A binder at this site faced a mixed surface: β-strands and loops where valine and leucine side chains, which favor burial, lay beside charged groups that need water or a polar partner. The target was a minor tail protein from Vibrionaceae, possibly a single domain of it, and the binder was a nanobody. All complexes were modeled, so every structure and binding outcome was a prediction rather than a measurement.

Target sequence: MTLPVFPPTIRLVMGYEEEVDLGVERTNMDGGIAKQRPKYSLPIVVRKAKVVAVSFADKTAFDRWYIDDLKGAAWFTYQDPLRAGGTVTARFKNPSLTWTMVAGQLWESNVEIESIGGL

Starting nanobody: QVQLQESGGGLVQAGGSLRLSCTVSGRTPNGFVLGWFRQAAGKGREFVAAMLWDLDVTYHTDSVKGRFTISKDSAKNTMYLQMNSLKPEDTAVYYCAHRGPGRNGFDLENFDNWGQGTQVTVSS

Predicted complex (target, then binder):
Amino acid sequence: MTLPVFPPTIRLVMGYEEEVDLGVERTNMDGGIAKQRPKYSLPIVVRKAKVVAVSFADKTAFDRWYIDDLKGAAWFTYQDPLRAGGTVTARFKNPSLTWTMVAGQLWESNVEIESIGGL
Amino acid sequence: QVQLQESGGGLVQAGGSLRLSCTVSGRTPNGFVLGWFRQAAGKGREFVAAMLWDLDVTYHTDSVKGRFTISKDSAKNTMYLQMNSLKPEDTAVYYCAHRGPGRNGFDLENFDNWGQGTQVTVSS
Repeated sequence: MTLPVFPPTIRLVMGYEEEVDLGVERTNMDGGIAKQRPKYSLPIVVRKAKVVAVSFADKTAFDRWYIDDLKGAAWFTYQDPLRAGGTVTARFKNPSLTWTMVAGQLWESNVEIESIGGL
Repeated sequence: QVQLQESGGGLVQAGGSLRLSCTVSGRTPNGFVLGWFRQAAGKGREFVAAMLWDLDVTYHTDSVKGRFTISKDSAKNTMYLQMNSLKPEDTAVYYCAHRGPGRNGFDLENFDNWGQGTQVTVSS
């Protein structure tokens, strides 16, 4: 069974923020500097990105994919627009999908996408 | 640091044409949303047109639709505003602006990096 694929008609603008989390834990110590160490062998990567639909039809198709194929929570694959040849397995971290109708037929939505690795 | 520089303004007779340029420096404009605004004497700054640099997406306000065309030259990191069929009411200082990340829409407050402006004057 293959994972759902990010719809090719939707434009994905990546890289306006990337957070790399190794799960570093800090333990406070009386009278001394905190101890710390990483928890994860591969990073959890959270990317703030923008989804752009250039027509209401494309927005509606993306809504159907998000609701029916992902149910808002399932993993999917996308092609990393910043890293050539990179298929990334990810899911939406945003708790809901919020669209802004900008002008005419343009719709924009800010999303958070998380992956394990995918750098 | 992102820097924007407009050029191409000037004096032109009604019905004429001008092409404005906005050159991006300091960073390549990957992921940028760039806009053209204008400000007539004694008025507020108003939206004219915008482009989402990495996408084939451009928008124009209704008053310039069909007369103005926004385009880019990726090799030169330059956005253009081709202004045709100019009218005296198009007289203004034209500004290039960059929309901050995470912002949506083309309202003035969403743009936080501005060029110096270039004067366009259309004589009757």

Residues were numbered sequentially along each chain, not by an antibody convention.

The R103G mutation in the binder's CDR3 was predicted to impair binding relative to the starting design. R103 had formed a backbone hydrogen bond with target K50. Glycine could in principle do the same, but the variant had no reliable pose, leaving the cause unclear.

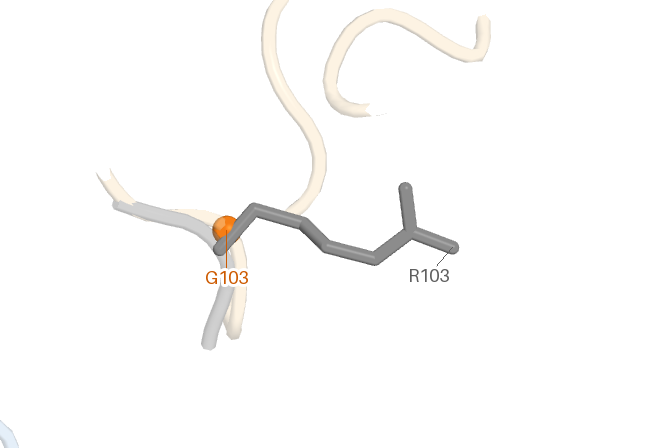
R103G, with no target residue near enough to draw; close-ups show old side chains in gray, new ones in orange and target residues in blue. Only one of the repeated predictions is pictured each time, with dashes for its possible hydrogen bonds; the text counts only contacts that most of the models share.

Y59V, in CDR2 of the starting design, was also predicted to impair binding. The tyrosine had rested against target A103. A short, β-branched valine may have covered that spot less well, though the variant could not be placed with confidence.

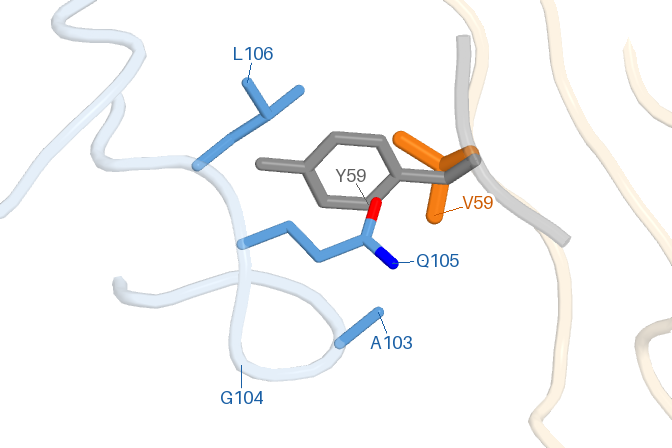
Y59V beside target A103, G104, Q105 and L106.

Combining R99A and P101S in CDR3 was predicted to impair binding severely. Binder R99 had formed a salt bridge with target E108, despite lying near the like-charged K50, and P101 had packed against target Y16. The variant gave up both a charge and a rigid ring and had no dependable pose; neither mutation could be blamed separately.

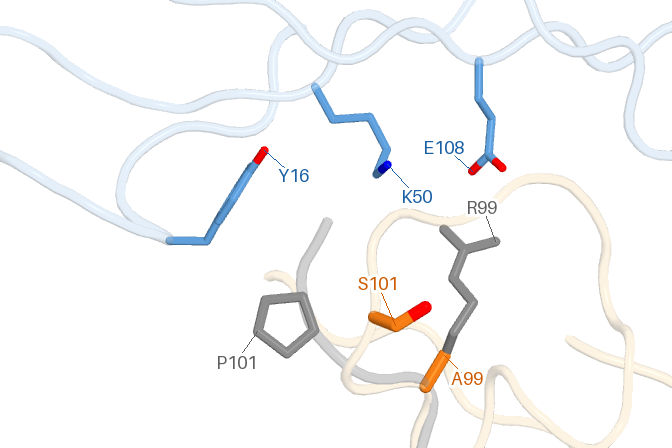
R99A and P101S laid onto the earlier design's pose, with target Y16, K50 and E108.

For L55D with R99K, the prediction was again greatly impaired binding. Binder L55 had lain against target R11, V13 and V52, a largely nonpolar contact where aspartate would be costly to bury. Lysine kept the charge at 99 but perhaps not the geometry for pairing with target E108. No pose was firm enough to check either idea, and the starting design remained the running best.

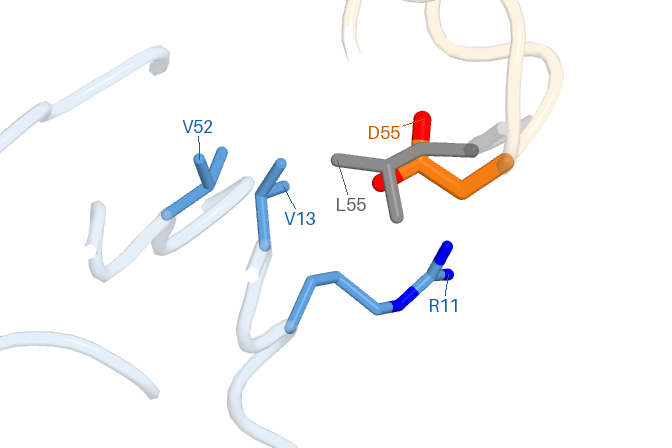
L55D laid onto the earlier design's pose, with target R11, V13 and V52.

L52Y together with R103G was predicted to improve binding greatly, and both were carried forward. In CDR2, L52 had touched only target V52; tyrosine also reached L106 and E108 and hydrogen-bonded to the latter. G103 kept the backbone bond to target K50, while binder N104 lost its packing against E108. Because R103G alone had been unfavorable, the gain probably came from tyrosine, whose ring and hydroxyl suit a nonpolar patch bordered by a carboxylate.

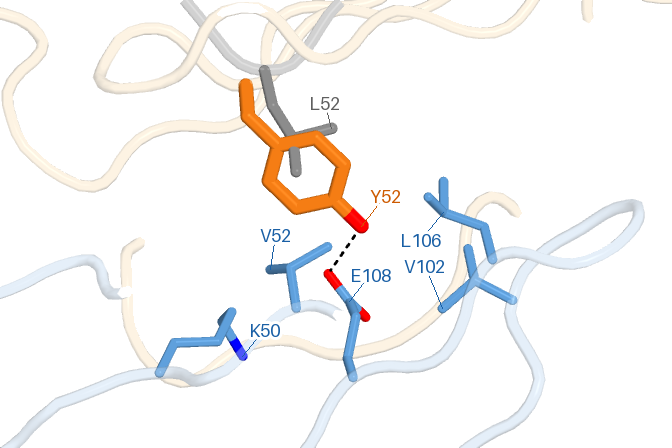
L52Y among target K50, V52, V102, L106 and E108.

On this new running best, Y59V was predicted to impair binding sharply. Valine still touched target A103, but binder V57 lost contact with target V54, and binder F106 with target L106. The cost therefore seemed to spread beyond the mutated position.

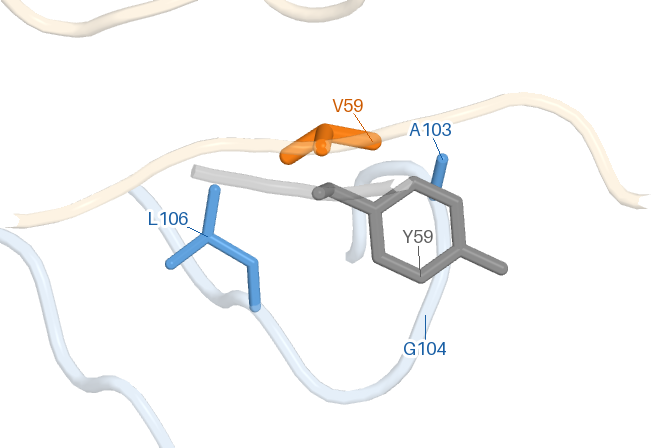
Y59V with target A103, G104 and L106.

P101K was predicted to impair binding by a wide margin. Lysine preserved the packing against target Y16 but lost the backbone hydrogen bond to target K50 that proline made in the running best. Proline's ring restricts the main chain and may have held CDR3 in a shape suited to that bond.

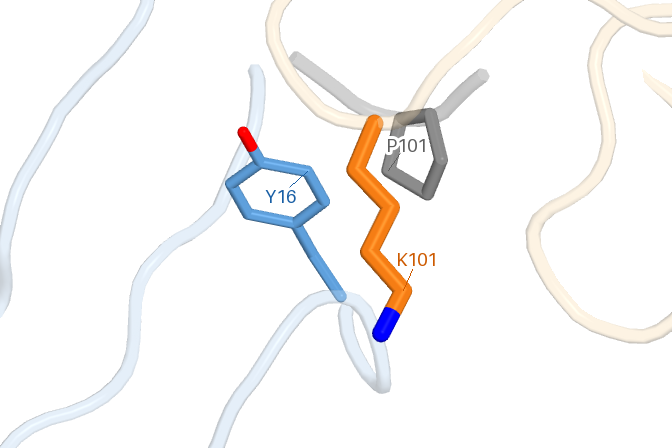
P101K next to target Y16.

P29S, in CDR1, was predicted to improve binding and joined the running best. Neither proline nor serine made lasting contact with the target. However, binder N30 gained packing against target Y16, and binder N104 regained it against target E108, suggesting an indirect benefit from letting the loops settle differently.

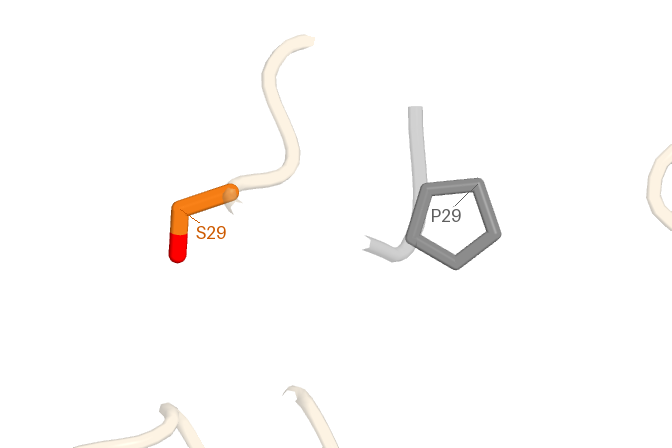
P29S, with the old binder laid onto the new pose and no target residue close enough to draw.

The variant carrying G31F and G102H was predicted to impair binding. G31 had only grazed target V13, whereas phenylalanine pressed against V13 and K50. Histidine reached target Y16 but lost the backbone hydrogen bond from position 102 to target N110. Both contacts gained with P29S also disappeared, so the added bulk appeared to cost more than it supplied.

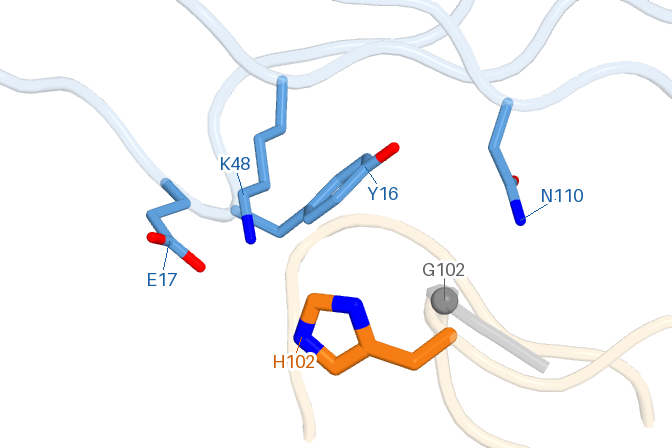
G102H with target Y16, E17, K48 and N110.

Pairing Y52I with F106M was predicted to impair binding. Isoleucine retained target V52 but lost L106 and E108, including the hydrogen bond; methionine retained target V102 but also lost L106. Elsewhere, binder N30 traded target Y16 for a bond to the M14 backbone, binder Y59 gained target V102, and binder N104 left E108. Thinner coverage after removing two aromatic rings was a plausible cause, though their shares could not be separated.

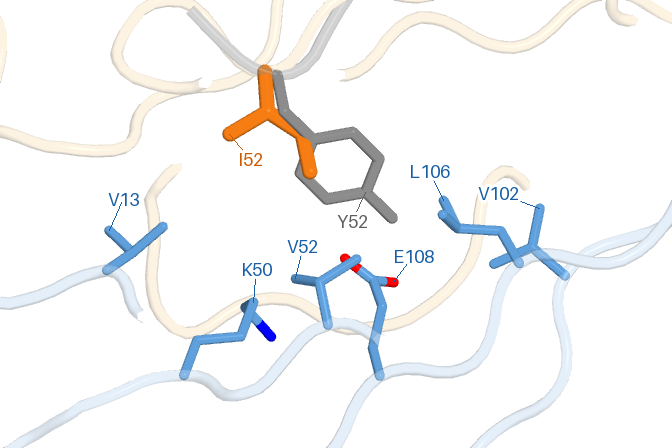
Y52I with target V13, K50, V52, V102, L106 and E108.

With N30Y and P101K together, binding was predicted to be impaired. Y30 extended its packing from target Y16 to V13 and L82, and K101 kept target Y16 while adding a salt bridge to E17. Yet the backbone bond from 101 to target K50 was again missing, and binder N104 no longer touched target T100. The new contacts apparently did not make up for disturbing CDR3.

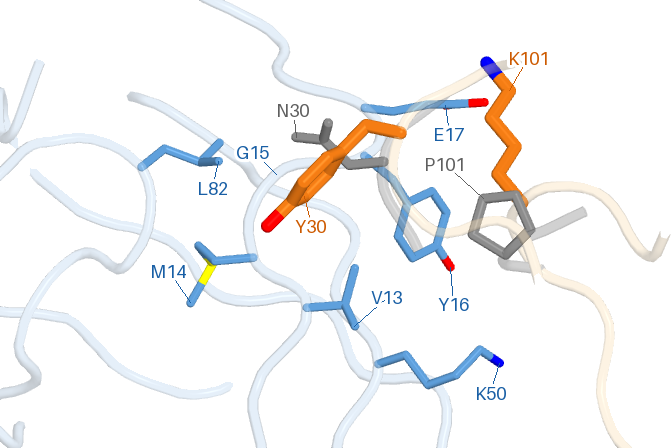
N30Y and P101K with target residues including V13, Y16, E17, K50 and L82.

G103H was predicted to leave binding essentially unchanged and was not kept. Histidine made the same backbone hydrogen bond to target K50 as glycine, consistent with a position that contributed mainly through its main chain.

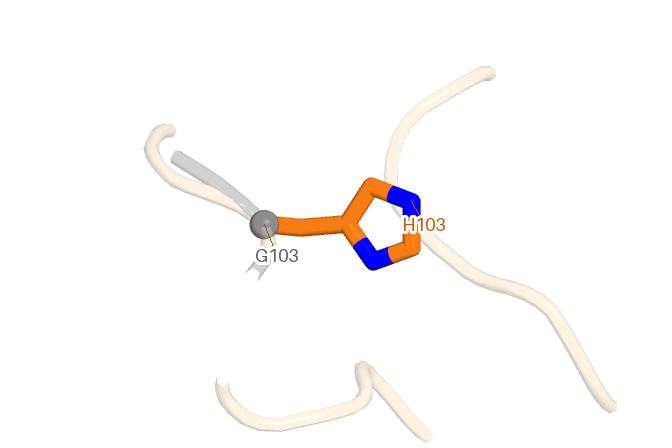
G103H, with no target residue within drawing distance.

G31F alone was predicted to impair binding strongly. Phenylalanine again replaced a glancing touch on target V13 with packing against V13 and K50, while binder N30 lost target Y16 and binder N104 lost target E108. The ring probably crowded the neighboring loops, and it could have accounted for the earlier setback without any help from G102H.

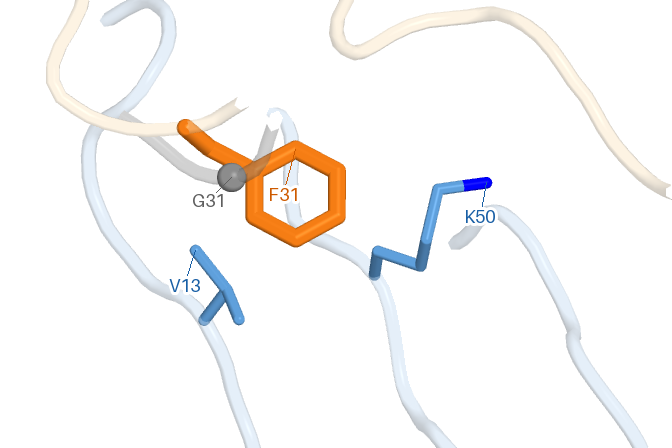
G31F beside target V13 and K50.

Y52V was predicted to impair binding drastically, and no trustworthy pose emerged. Tyrosine had spanned target V52, L106 and E108. Valine has neither that reach nor a hydroxyl for E108, which supported the inference that this position benefited from both.

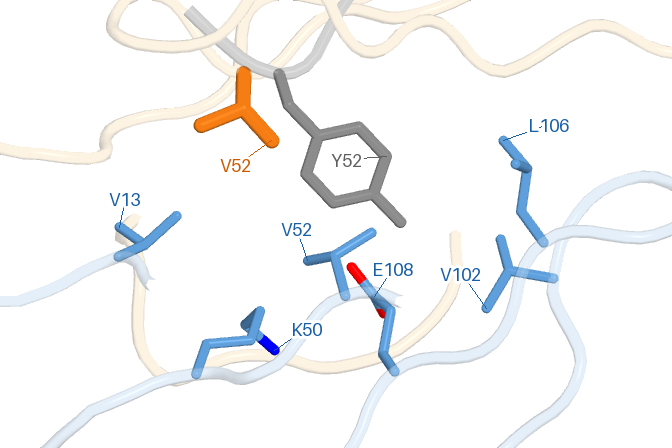
Y52V with target V13, K50, V52, V102, L106 and E108.

G102S was predicted to improve binding, and the variant became the running best. Serine kept glycine's backbone hydrogen bond to target N110 and added no contact of its own. Binder N30 moved from target Y16 to pack against G15 and bond to the M14 backbone, binder Y59 gained target G104, and binder N104 lost target E108. A small adjustment of the pose may have helped, but these exchanges did not clearly explain the gain.

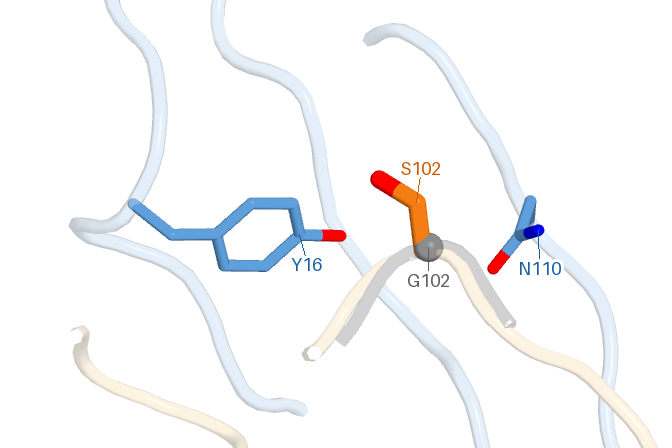
G102S with target Y16 and N110.

S102R made no appreciable difference to predicted binding, so serine stayed. Arginine retained the backbone bond to target N110, packed against Y16 and formed a salt bridge with E17. The cost of desolvating and ordering a long, charged side chain may have offset those additions.

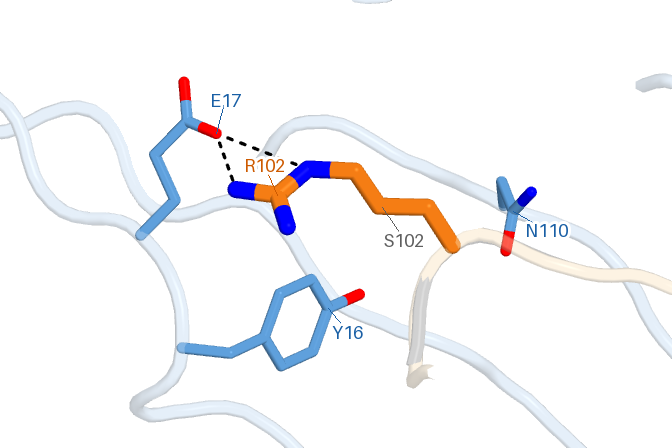
S102R with target Y16, E17 and N110.

Y52R combined with G105A was predicted to impair binding heavily, and the variant lacked a credible pose. Arginine might have paired with target E108 but perhaps fitted V52 and L106 less well than tyrosine had. G105 had made a backbone hydrogen bond to target E108, which an added methyl group could have strained. Either mutation, or both, could have been responsible.

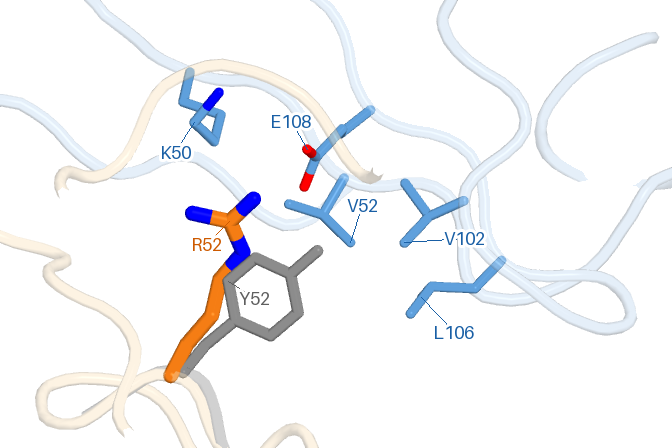
Y52R laid onto the earlier design's pose, with target K50, V52, V102, L106 and E108.

Y59L left predicted binding about level and was not adopted. Leucine exchanged tyrosine's contacts with target A103 and G104 for Q105 and L106. Binder F47 took up A103, and binder H60 made a backbone hydrogen bond to Q105, while binder N30, N104 and F106 lost target G15, T100 and L106, respectively. Unlike valine, leucine seemed to permit an alternative arrangement in which gains balanced losses.

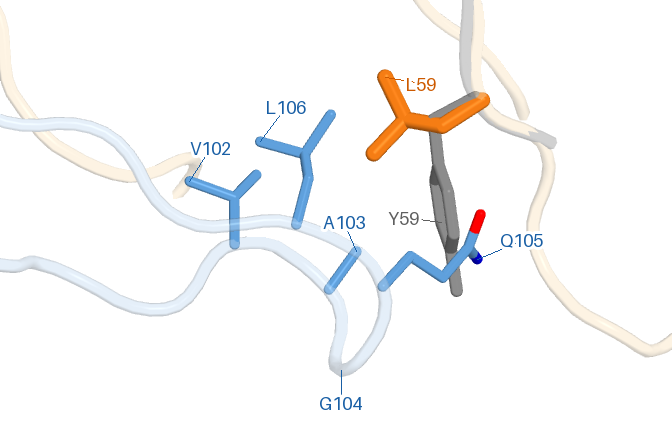
Y59L with target V102, A103, G104, Q105 and L106.

The overall best design carried P29S, L52Y, G102S and R103G. Its interface was modeled with confidence, and together the mutations were predicted to improve binding greatly over the start.

Final nanobody: QVQLQESGGGLVQAGGSLRLSCTVSGRTSNGFVLGWFRQAAGKGREFVAAMYWDLDVTYHTDSVKGRFTISKDSAKNTMYLQMNSLKPEDTAVYYCAHRGPSGNGFDLENFDNWGQGTQVTVSS

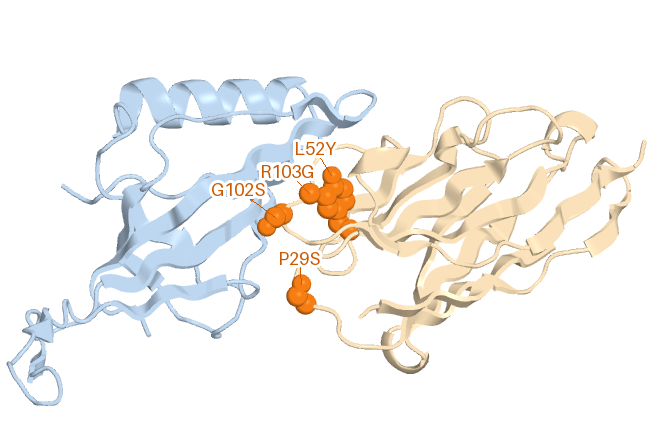
The final complex, with the target in pale blue, the binder in pale orange and side chains that differ from the start as orange spheres.

The predictions favored a binder that covered the target's nonpolar strands while satisfying the polar groups beside them. Tyrosine at binder position 52 was the clearest case, packing against target V52 and L106 and bonding to E108. Around it, nonpolar L55 and V57 covered target R11, V13, V52 and V54, and aromatic F106 covered target V102, A103 and L106. Binder position 59 accepted tyrosine or leucine.

In CDR3, the favored design made backbone hydrogen bonds to target K50, E108 and N110, with proline at 101, serine or arginine at 102, glycine or histidine at 103, and glycine at 105. Binder R99 supplied a salt bridge to E108 and N104 a hydrogen bond to K50, although these two, like L55, V57, G105 and F106, were never varied alone. In CDR1, serine was preferred to proline at 29.

The predictions disfavored valine at binder positions 52 and 59, phenylalanine at 31 and lysine at 101. Salt bridges to target E17 brought no evident benefit, and extra side-chain packing tended not to pay when it displaced contacts the loops already made.